# Shaping a two-helix minibinder for a PadR-family regulator

Our target is a DNA-binding transcriptional regulator of the PadR family.

Target sequence: MPQDADIFETLRQELRRGTLILAVLAQLKVERYGYGLRQALAEVGLEIDEGALYPMLRRLESQGLLTSEWREEDKRKKRFYRLSSEGEAVLARLAAEWRAMNDTLQNLIR

Starting binder, 65 residues: SEEEVTKEFERTLEEMMFDIAGKALKIVRAEAAGKEASEEDEEALRTAMYAYQFYMLLYLLWKAR

The two are predicted to dock like this:
Amino acid sequence: MPQDADIFETLRQELRRGTLILAVLAQLKVERYGYGLRQALAEVGLEIDEGALYPMLRRLESQGLLTSEWREEDKRKKRFYRLSSEGEAVLARLAAEWRAMNDTLQNLIR
Amino acid sequence: SEEEVTKEFERTLEEMMFDIAGKALKIVRAEAAGKEASEEDEEALRTAMYAYQFYMLLYLLWKAR
Repeated sequence: MPQDADIFETLRQELRRGTLILAVLAQLKVERYGYGLRQALAEVGLEIDEGALYPMLRRLESQGLLTSEWREEDKRKKRFYRLSSEGEAVLARLAAEWRAMNDTLQNLIR
Repeated sequence: SEEEVTKEFERTLEEMMFDIAGKALKIVRAEAAGKEASEEDEEALRTAMYAYQFYMLLYLLWKAR
């Protein structure tokens, strides 16, 4: 039934959400604005609405992990985000810890 | 209700992710200042990340039921 296929895709997306902060930080290695970031996340299988994404971006910026600037593009002001230098270091640290944890889990469930 | 449980899981998982990011940032800032991160801060990060994975697994098991 179609409902079973939807359940498996929902579970797959929940697993990807376990790395959502990592995915957002990784996509912001280059400068992006909100729509472009949503598109980039969707391309790697992470769908997130604007109501959840923009508060996350502002919170990450207030923590010092992102920087942003307003820029005019196509006659519209857009707020572009990217990693701060501290954000780049945090991304690297979290990726390393995530890999180590994944290796540990594989050893436990083999 | 199922909706209330789902919202509680999602809210908790999101706050745990921000907590993890903050713990990593504390370590990064210590290292950028030429210091070594304390063993307590390193363990706090690892503990938070393990707790997150465990809680996510519980959530996924609940959703699969």

The binder lays two helices against a mostly helical site. From its first helix, M17 and F18 meet the target's I21, M56, R59 and L60, while A24, L25 and V28 gather around the target's V90. From its second, M49 and Q53 rest against the target's W98 and M101, and L60 reaches the target's L11, E14 and L15. Salt bridges link the binder to the target's R59, E86 and R93.

Every structure and outcome here is computed, and no affinity has been measured. All substitutions are in the binder. Each mutant is compared with the parent, the best design so far, and its substitutions carry forward only if it ranks higher.

## 1. Y50G

The binder's Y50 leans on the target's M101. Up, down or flat: predicted binding after Y50G?

Result: Down. Glycine makes no lasting contact. The binder's M56 picks up the target's L15, but its M17, I27 and Y52 all lose packing. Glycine probably costs both contact surface and helix stability.

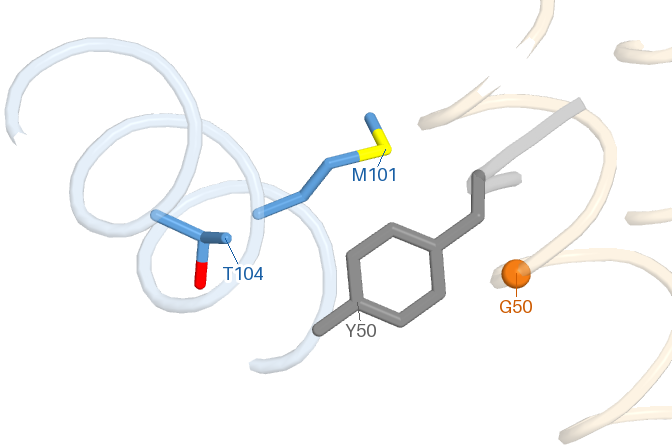
Y50G beside the target's M101 and T104, with the old side chain gray, the new residue orange and target residues blue. Dashes in these pictures mark polar contacts in a single prediction; only those that persist from model to model count as bonds in the text.

## 2. F18K

The binder's F18 nestles against the target's M56, R59 and L60. Does F18K enhance predicted binding?

Result: No, it reduces it sharply, and the model cannot place the binder with confidence. Lysine likely brings an unwelcome positive charge to a greasy patch bordered by arginine.

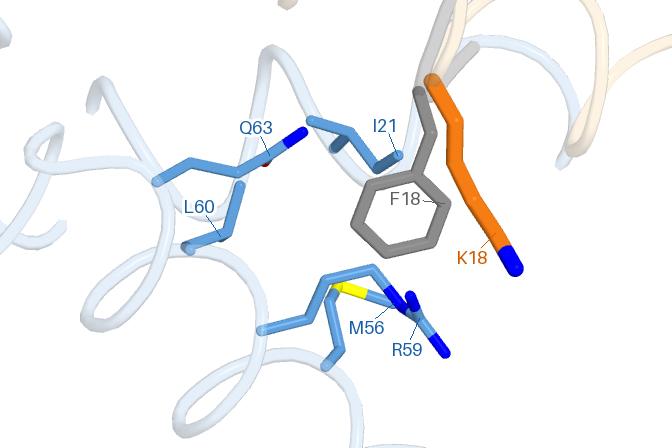
F18K among the target's I21, M56, R59, L60 and Q63.

## 3. L25F

The binder's L25 sits against the target's L65, E86 and V90. Is L25F predicted to be harmful or helpful?

Result: Harmful, apparently. No reliable pose emerges. Both side chains are hydrophobic, so shape is the likely issue: a rigid ring may not fit where branched leucine does.

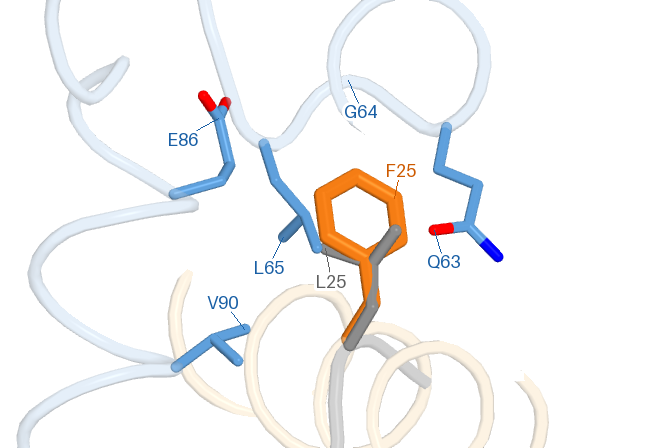
L25F near the target's L65, E86 and V90.

## 4. F18M

Return to the binder's F18, against the target's M56, R59 and L60. In the model, does the F18M mutant hold on as well as the parent?

Result: No, it holds on less well, and its placement is uncertain. Methionine costs less than lysine did, but greasiness alone seems insufficient. This patch probably prefers a broad, flat ring.

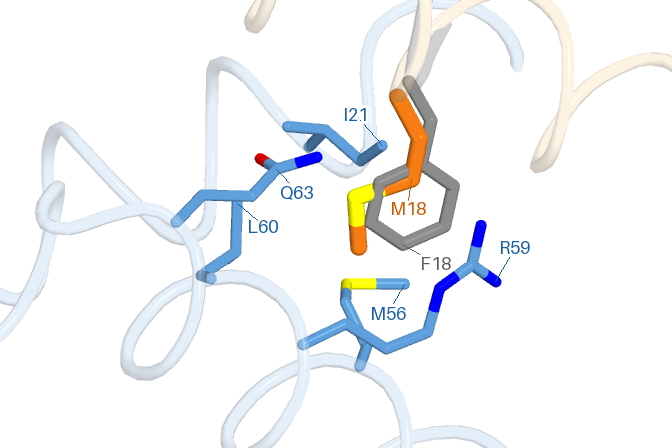
F18M with the target's I21, M56, R59, L60 and Q63.

## 5. M49W

The binder's M49 lies among the target's L94, E97, W98 and M101. M49W: keep or toss, going by predicted binding?

Result: Toss; it worsens. Tryptophan keeps the same partners, and the binder's L45 and M56 gain packing. However, its Y52 shifts from the target's G18 to T19, and its E31 loses the salt bridge to the target's R93. The bulky ring may nudge the binder out of position.

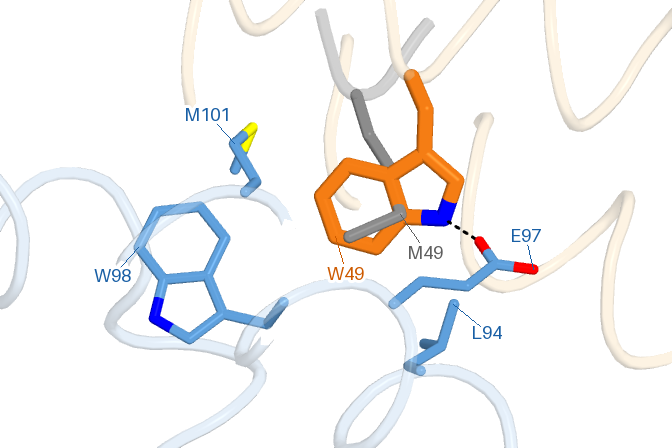
M49W against the target's L94, E97, W98 and M101.

## 6. I27W, V28F, Q53F and K63V

The binder's I27 touches the target's R93, V28 meets A89 and V90, and Q53 meets W98 and M101. The binder's K63 has no regular partner. True or false: these substitutions weaken predicted binding.

Result: True, and greatly, leaving no trustworthy pose. The added rings may overcrowd the interface, though we cannot single out one.

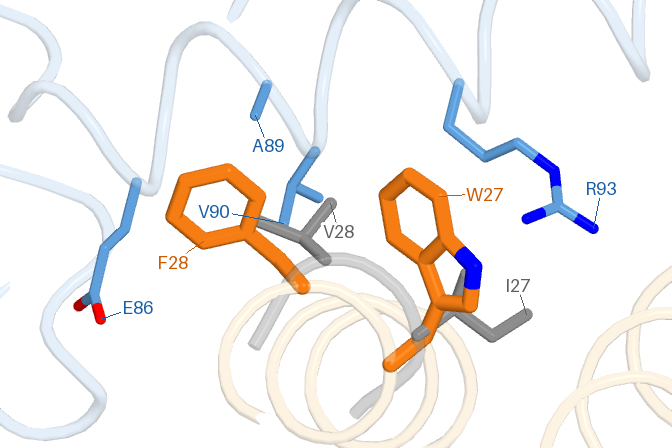
V28F and I27W by the target's E86, A89, V90 and R93.

## 7. E15F and Y50E

The binder's E15 forms a salt bridge with the target's R59, and Y50 rests on the target's M101. Is predicted binding up, down or flat after E15F with Y50E?

Result: Down, with the docking left uncertain. Phenylalanine cannot form the salt bridge, and glutamate is a poor companion for methionine. Either could be responsible.

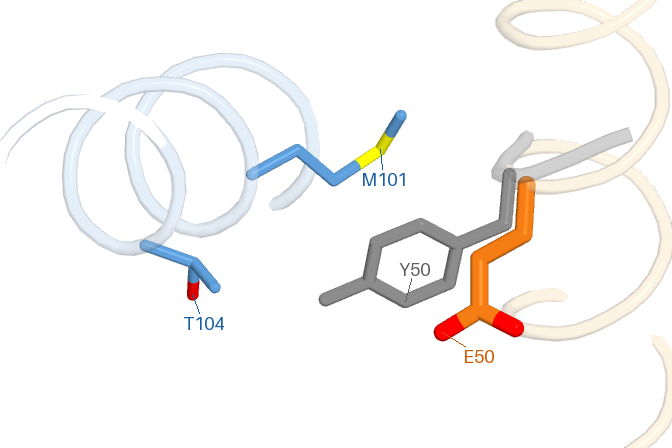
Y50E next to the target's M101 and T104.

## 8. A21L

The binder's A21 only grazes the target's Q63, L65 and V90. Does A21L enhance computed binding?

Result: Yes, by a large margin, and this mutant becomes the parent. Leucine reaches the target's L25 and L65. Nearby, the binder's M17 gains the target's L22, I20 gains L94, and F18 trades M56 for Q63, although the binder's I27 loosens from R93. Leucine appears to fill a hydrophobic hollow that alanine left empty.

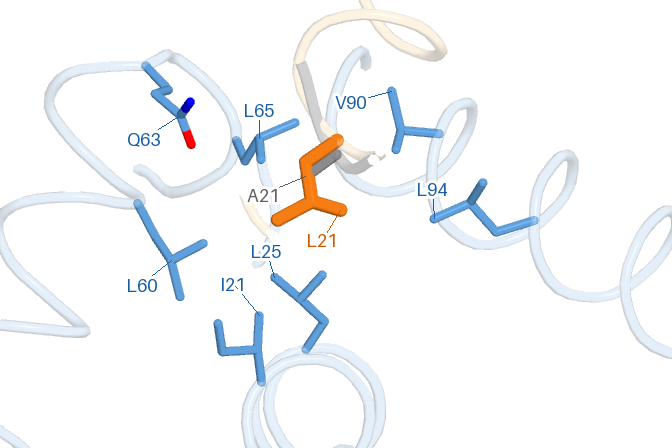
A21L amid the target's I21, L25, L60, Q63, L65, V90 and L94.

## 9. M17D, L21K, I27Q and E42D

The binder's M17 covers the target's I21 and L22, and L21 meets the target's L25 and L65. At the target's R93, I27 makes glancing contact and E42 a salt bridge. Are these substitutions harmful or helpful in the model?

Result: Very harmful, apparently, and no dependable pose remains. Burying charges at binder positions 17 and 21 is the likeliest cause, since both would shed water to face hydrocarbon.

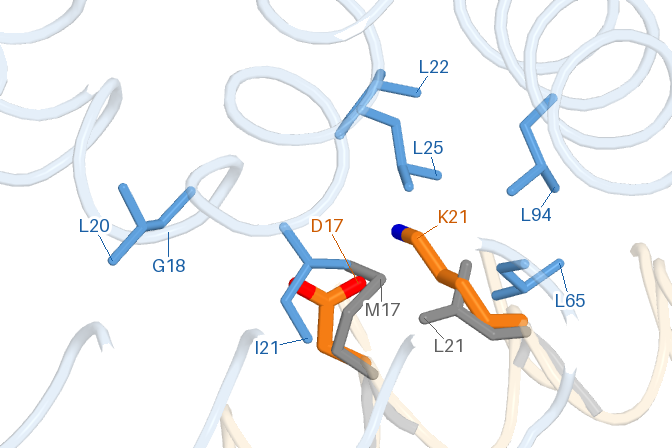
L21K and M17D near the target's I21, L22, L25 and L65.

## 10. E15A and L45D

The binder's E15 pairs with the target's R59, while L45 brushes the target's R93 and L94. Is this mutant predicted to hold on as well as before?

Result: No, far less well. The binder's D45 bridges to the target's R93, and I27 settles back against that arginine. But alanine abandons the target's R59, and the binder's A24 and M49 lose the target's L94 and M101, respectively. The new ion pair seemingly cannot repay those losses.

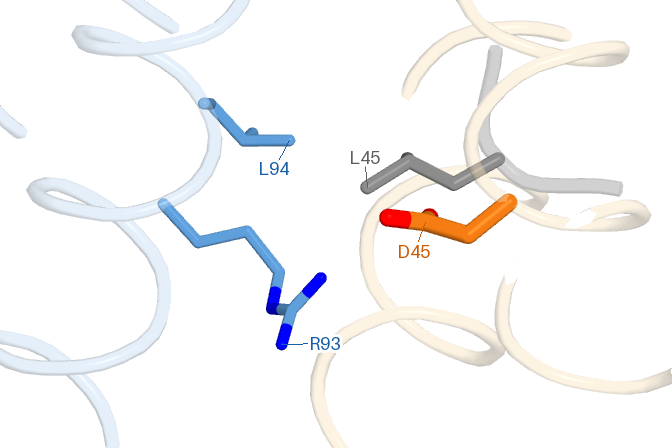
L45D beside the target's R93 and L94.

## 11. M17L, F18L, V28A and Y50L

The binder's M17 contacts the target's I21 and L22, and F18 now spans the target's I21, R59, L60 and Q63. The binder's V28 meets the target's A89 and V90, and Y50 meets M101. Keep or toss, on predicted binding?

Result: Toss; it worsens greatly, and the model settles on no clear arrangement. Every replacement is hydrophobic, which suggests that size and shape matter. Losing the F18 ring is a suspect, given the earlier single substitutions.

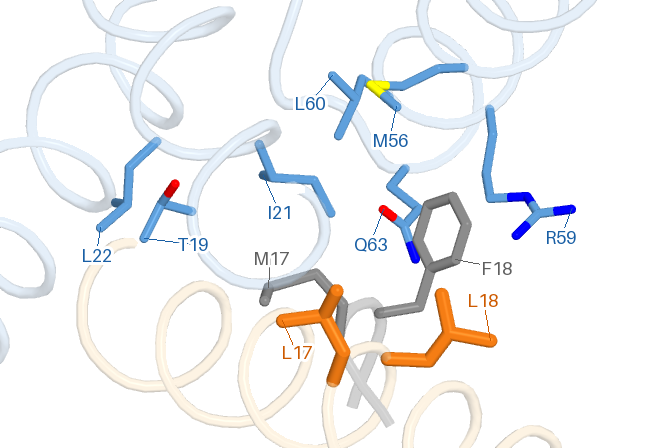
F18L and M17L by the target's I21, L22, M56, R59, L60 and Q63.

## 12. I27Y, R29H, E42W and Y50M

The binder's I27 skims the target's R93, with which E42 forms a salt bridge. The binder's R29 packs and pairs with the target's E86, and Y50 touches the target's M101. True or false: this mutant is a weaker binder in the model.

Result: True, much weaker. The binder's Y27 packs and hydrogen-bonds with the target's R93, and M50 retains the target's M101. Yet H29 and W42 scarcely reach the target, and their lost salt bridges plausibly outweigh the gain.

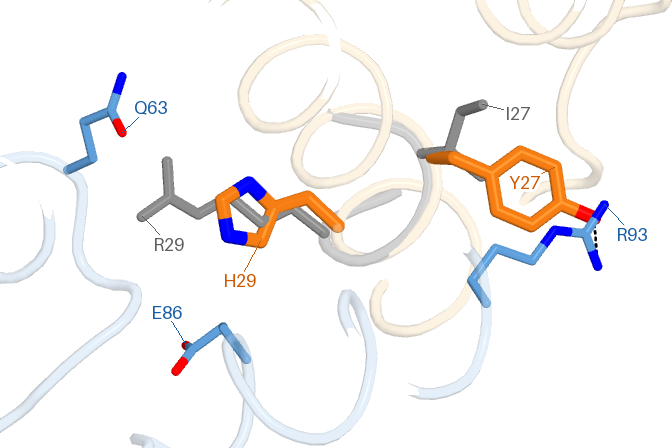
R29H and I27Y with the target's Q63, E86 and R93.

## 13. E10Q and Y50R

The binder's E10 has no consistent partner, and Y50 lies on the target's M101. Up, down or flat: predicted binding after E10Q with Y50R?

Result: Up, so both substitutions enter the parent. The binder's Q10 now rests against the target's R17, and R50 keeps the target's M101, presumably through its long hydrocarbon stem. Position 50 apparently needs no ring, but we cannot divide the credit between the two changes.

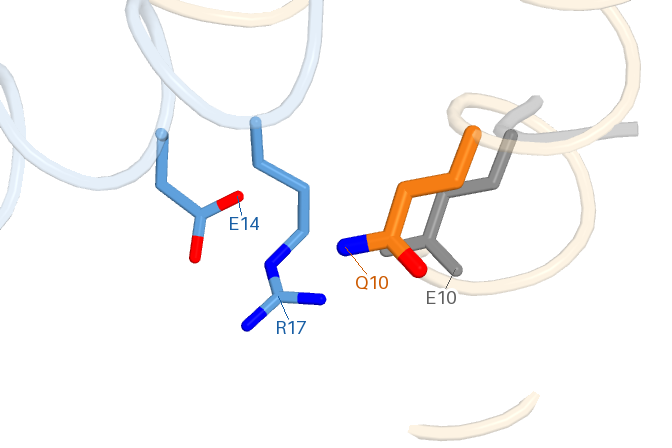
E10Q near the target's E14 and R17.

## 14. E2D and M56Q

The binder's E2 makes no sustained contact, while M56 lies against the target's L15 and G18. Does this pair enhance predicted binding?

Result: No, it is about unaltered, and the parent stays. D2 remains unengaged, and Q56 only brushes the target's E14, L15 and G18. The binder's L21 also slips off the target's L25. The methionine's packing seems to contribute little.

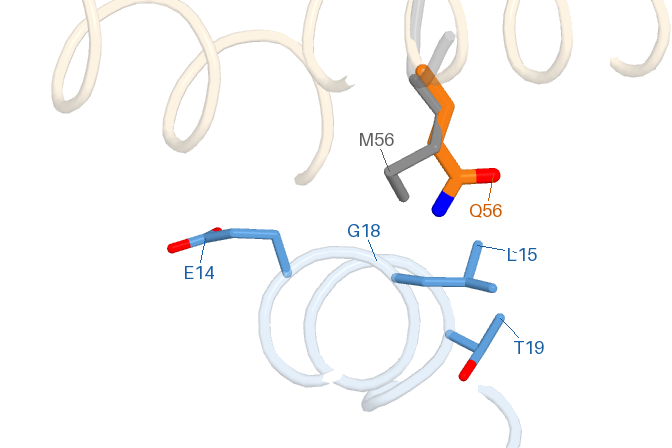
M56Q alongside the target's E14, L15, G18 and T19.

## 15. Q10M, I20Q, L25D and L60H

The binder's Q10 touches the target's R17, and I20 the target's L94. The binder's L25 meets the target's L65, E86 and V90, and its L60 meets the target's E14 and L15. Is this set expected to be harmful or helpful for binding?

Result: Severely harmful, apparently, with no convincing pose. Hydrophobic contact residues turn polar, and aspartate at 25 would also face the target's acidic E86. These effects probably compound.

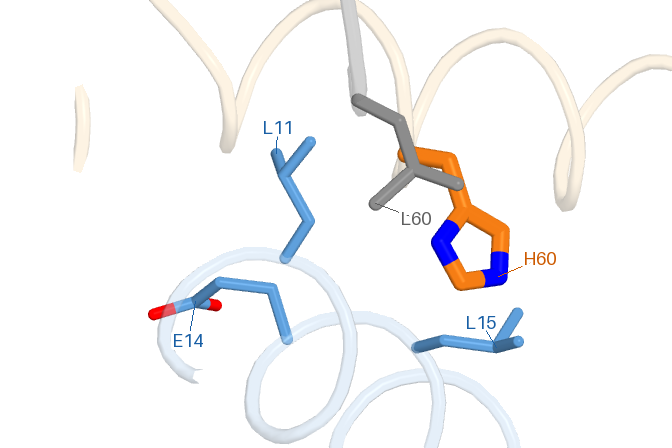
L60H by the target's L11, E14 and L15, with the mutant laid onto the parent's pose.

## 16. Q10L, R29F, L60A and K63M

The binder's Q10 lies on the target's R17. Its R29 packs and pairs with the target's E86 and hydrogen-bonds to the target's Q63 backbone. Its L60 touches the target's E14 and L15, and its K63 that same E14. Does the modelled mutant hold on as well as the parent?

Result: No, less well. L10, F29 and M63 keep their packing partners, and the binder's L25 gains the target's Q63. But F29 cannot make arginine's polar bonds, and A60 hardly reaches the target's L11 and L15. Both losses may count.

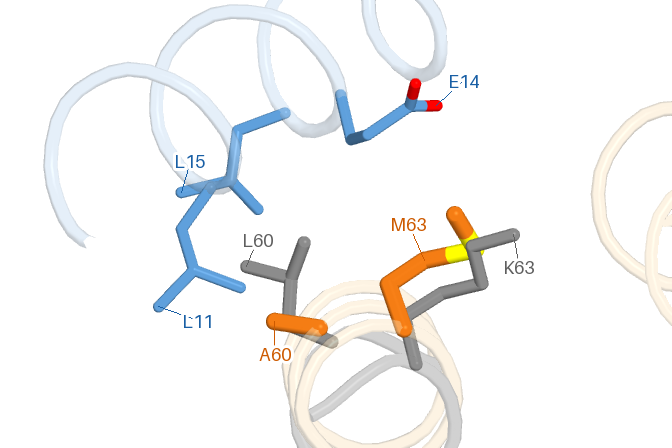
L60A and K63M near the target's L11, E14 and L15.

## 17. V5T, Y52H, F54R and M56Q

The binder's V5 and F54 have no steady partners. Its Y52 hydrogen-bonds to the target's G18 backbone and leans on the target's W98, while its M56 meets the target's L15 and G18. Keep or toss, by predicted binding?

Result: Keep; it improves, and all four join the parent. H52 preserves the backbone hydrogen bond, Q56 touches the target's L15, and T5 and R54 stay unengaged. The binder's L21 loses the target's L25, and both H52 and Q53 lack packing on the target's W98. The contacts do not explain the gain, though a more polar outer surface might favor the binder's fold.

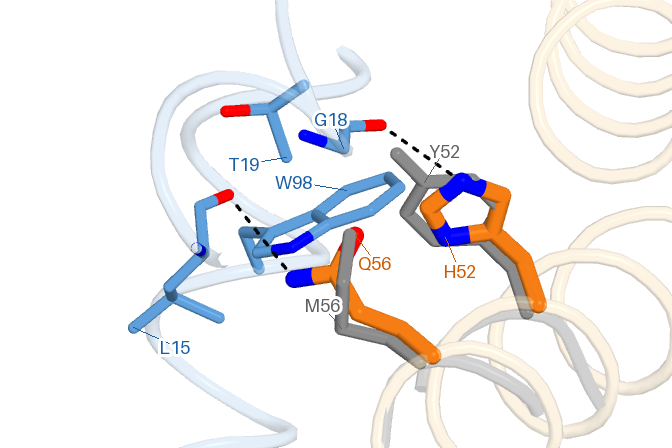
M56Q and Y52H with the target's L15, G18, T19 and W98.

## 18. E15G, H52L, Q56V and L60F

The binder's E15 bridges to the target's R59, and H52 bonds to the target's G18 backbone. The binder's Q56 touches the target's L15, and its L60 the target's L11 and E14. True or false: predicted binding weakens with these substitutions.

Result: True, drastically. Both polar links vanish. L52 finds the target's W98 and M101, V56 its L15 and L105, and F60 its F8, L11 and I109, while the binder's K63 bridges to the target's E14. Meanwhile the binder's M17 leaves the target's I21 and L22, and M49 leaves M101. The new packing may draw the binder away from a better seat.

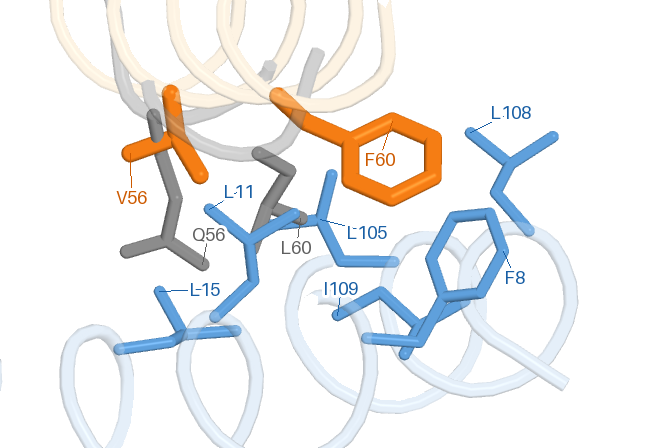
L60F and Q56V by the target's F8, L11, L15, L105 and I109, with the parent laid onto the new pose.

## 19. Q10E, E14A, E15I and Q53E

The binder's Q10 now only skims the target's E14 and R17, and the binder's own E14 skims the target's I21 and M56. Its E15 pairs with the target's R59, and Q53 rests on the target's M101. Is computed binding up, down or flat?

Result: Down. I15 loses the salt bridge, and E10, A14 and E53 make only faint contact. The binder's L21 regains the target's L25, but F18, Y59 and A64 lose the target's Q63, E14 and L11, respectively. The missing bridge is a plausible cause, though E15 is never changed alone.

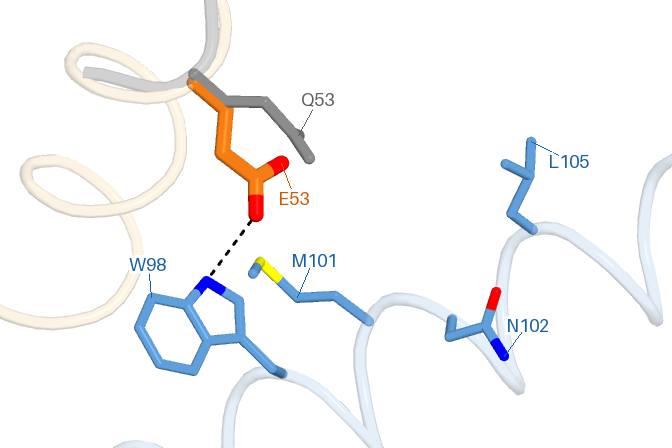
Q53E beside the target's W98, M101, N102 and L105.

## What this target wants

The best design is mutant 17, carrying V5T, E10Q, A21L, Y50R, Y52H, F54R and M56Q. Its interface is modelled confidently, and its predicted binding is far better than the starting design's.

Final sequence: SEEETTKEFQRTLEEMMFDILGKALKIVRAEAAGKEASEEDEEALRTAMRAHQRYQLLYLLWKAR

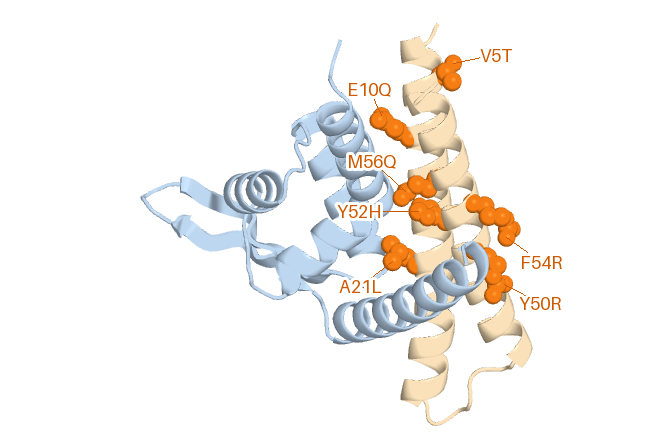
The final complex, with the target pale blue, the binder pale orange and side chains that differ from the start as orange spheres.

The predictions favor a closely fitted hydrophobic face on the binder's first helix. Single substitutions give the clearest evidence: an aromatic ring at 18 against the target's I21, R59, L60 and Q63, leucine at 21 against the target's L65, and leucine over phenylalanine at 25. The binder's M17, I20, A24 and V28 complete that face. On the second helix, flexible methionine beats tryptophan at 49, beside the target's W98 and M101, and the binder's L60 covers the target's L11.

Around this core, the predictions favor keeping polar links, on less direct evidence. The binder's E15, R29 and E31 pair with the target's R59, E86 and R93, and H52 donates a hydrogen bond to the target's G18 backbone. Binder positions 50 and 56 can accept long polar side chains.

They disfavor charges in the hydrophobic face, extra bulk where a side chain already fits, glycine at 50, and giving up salt bridges for greasy contacts.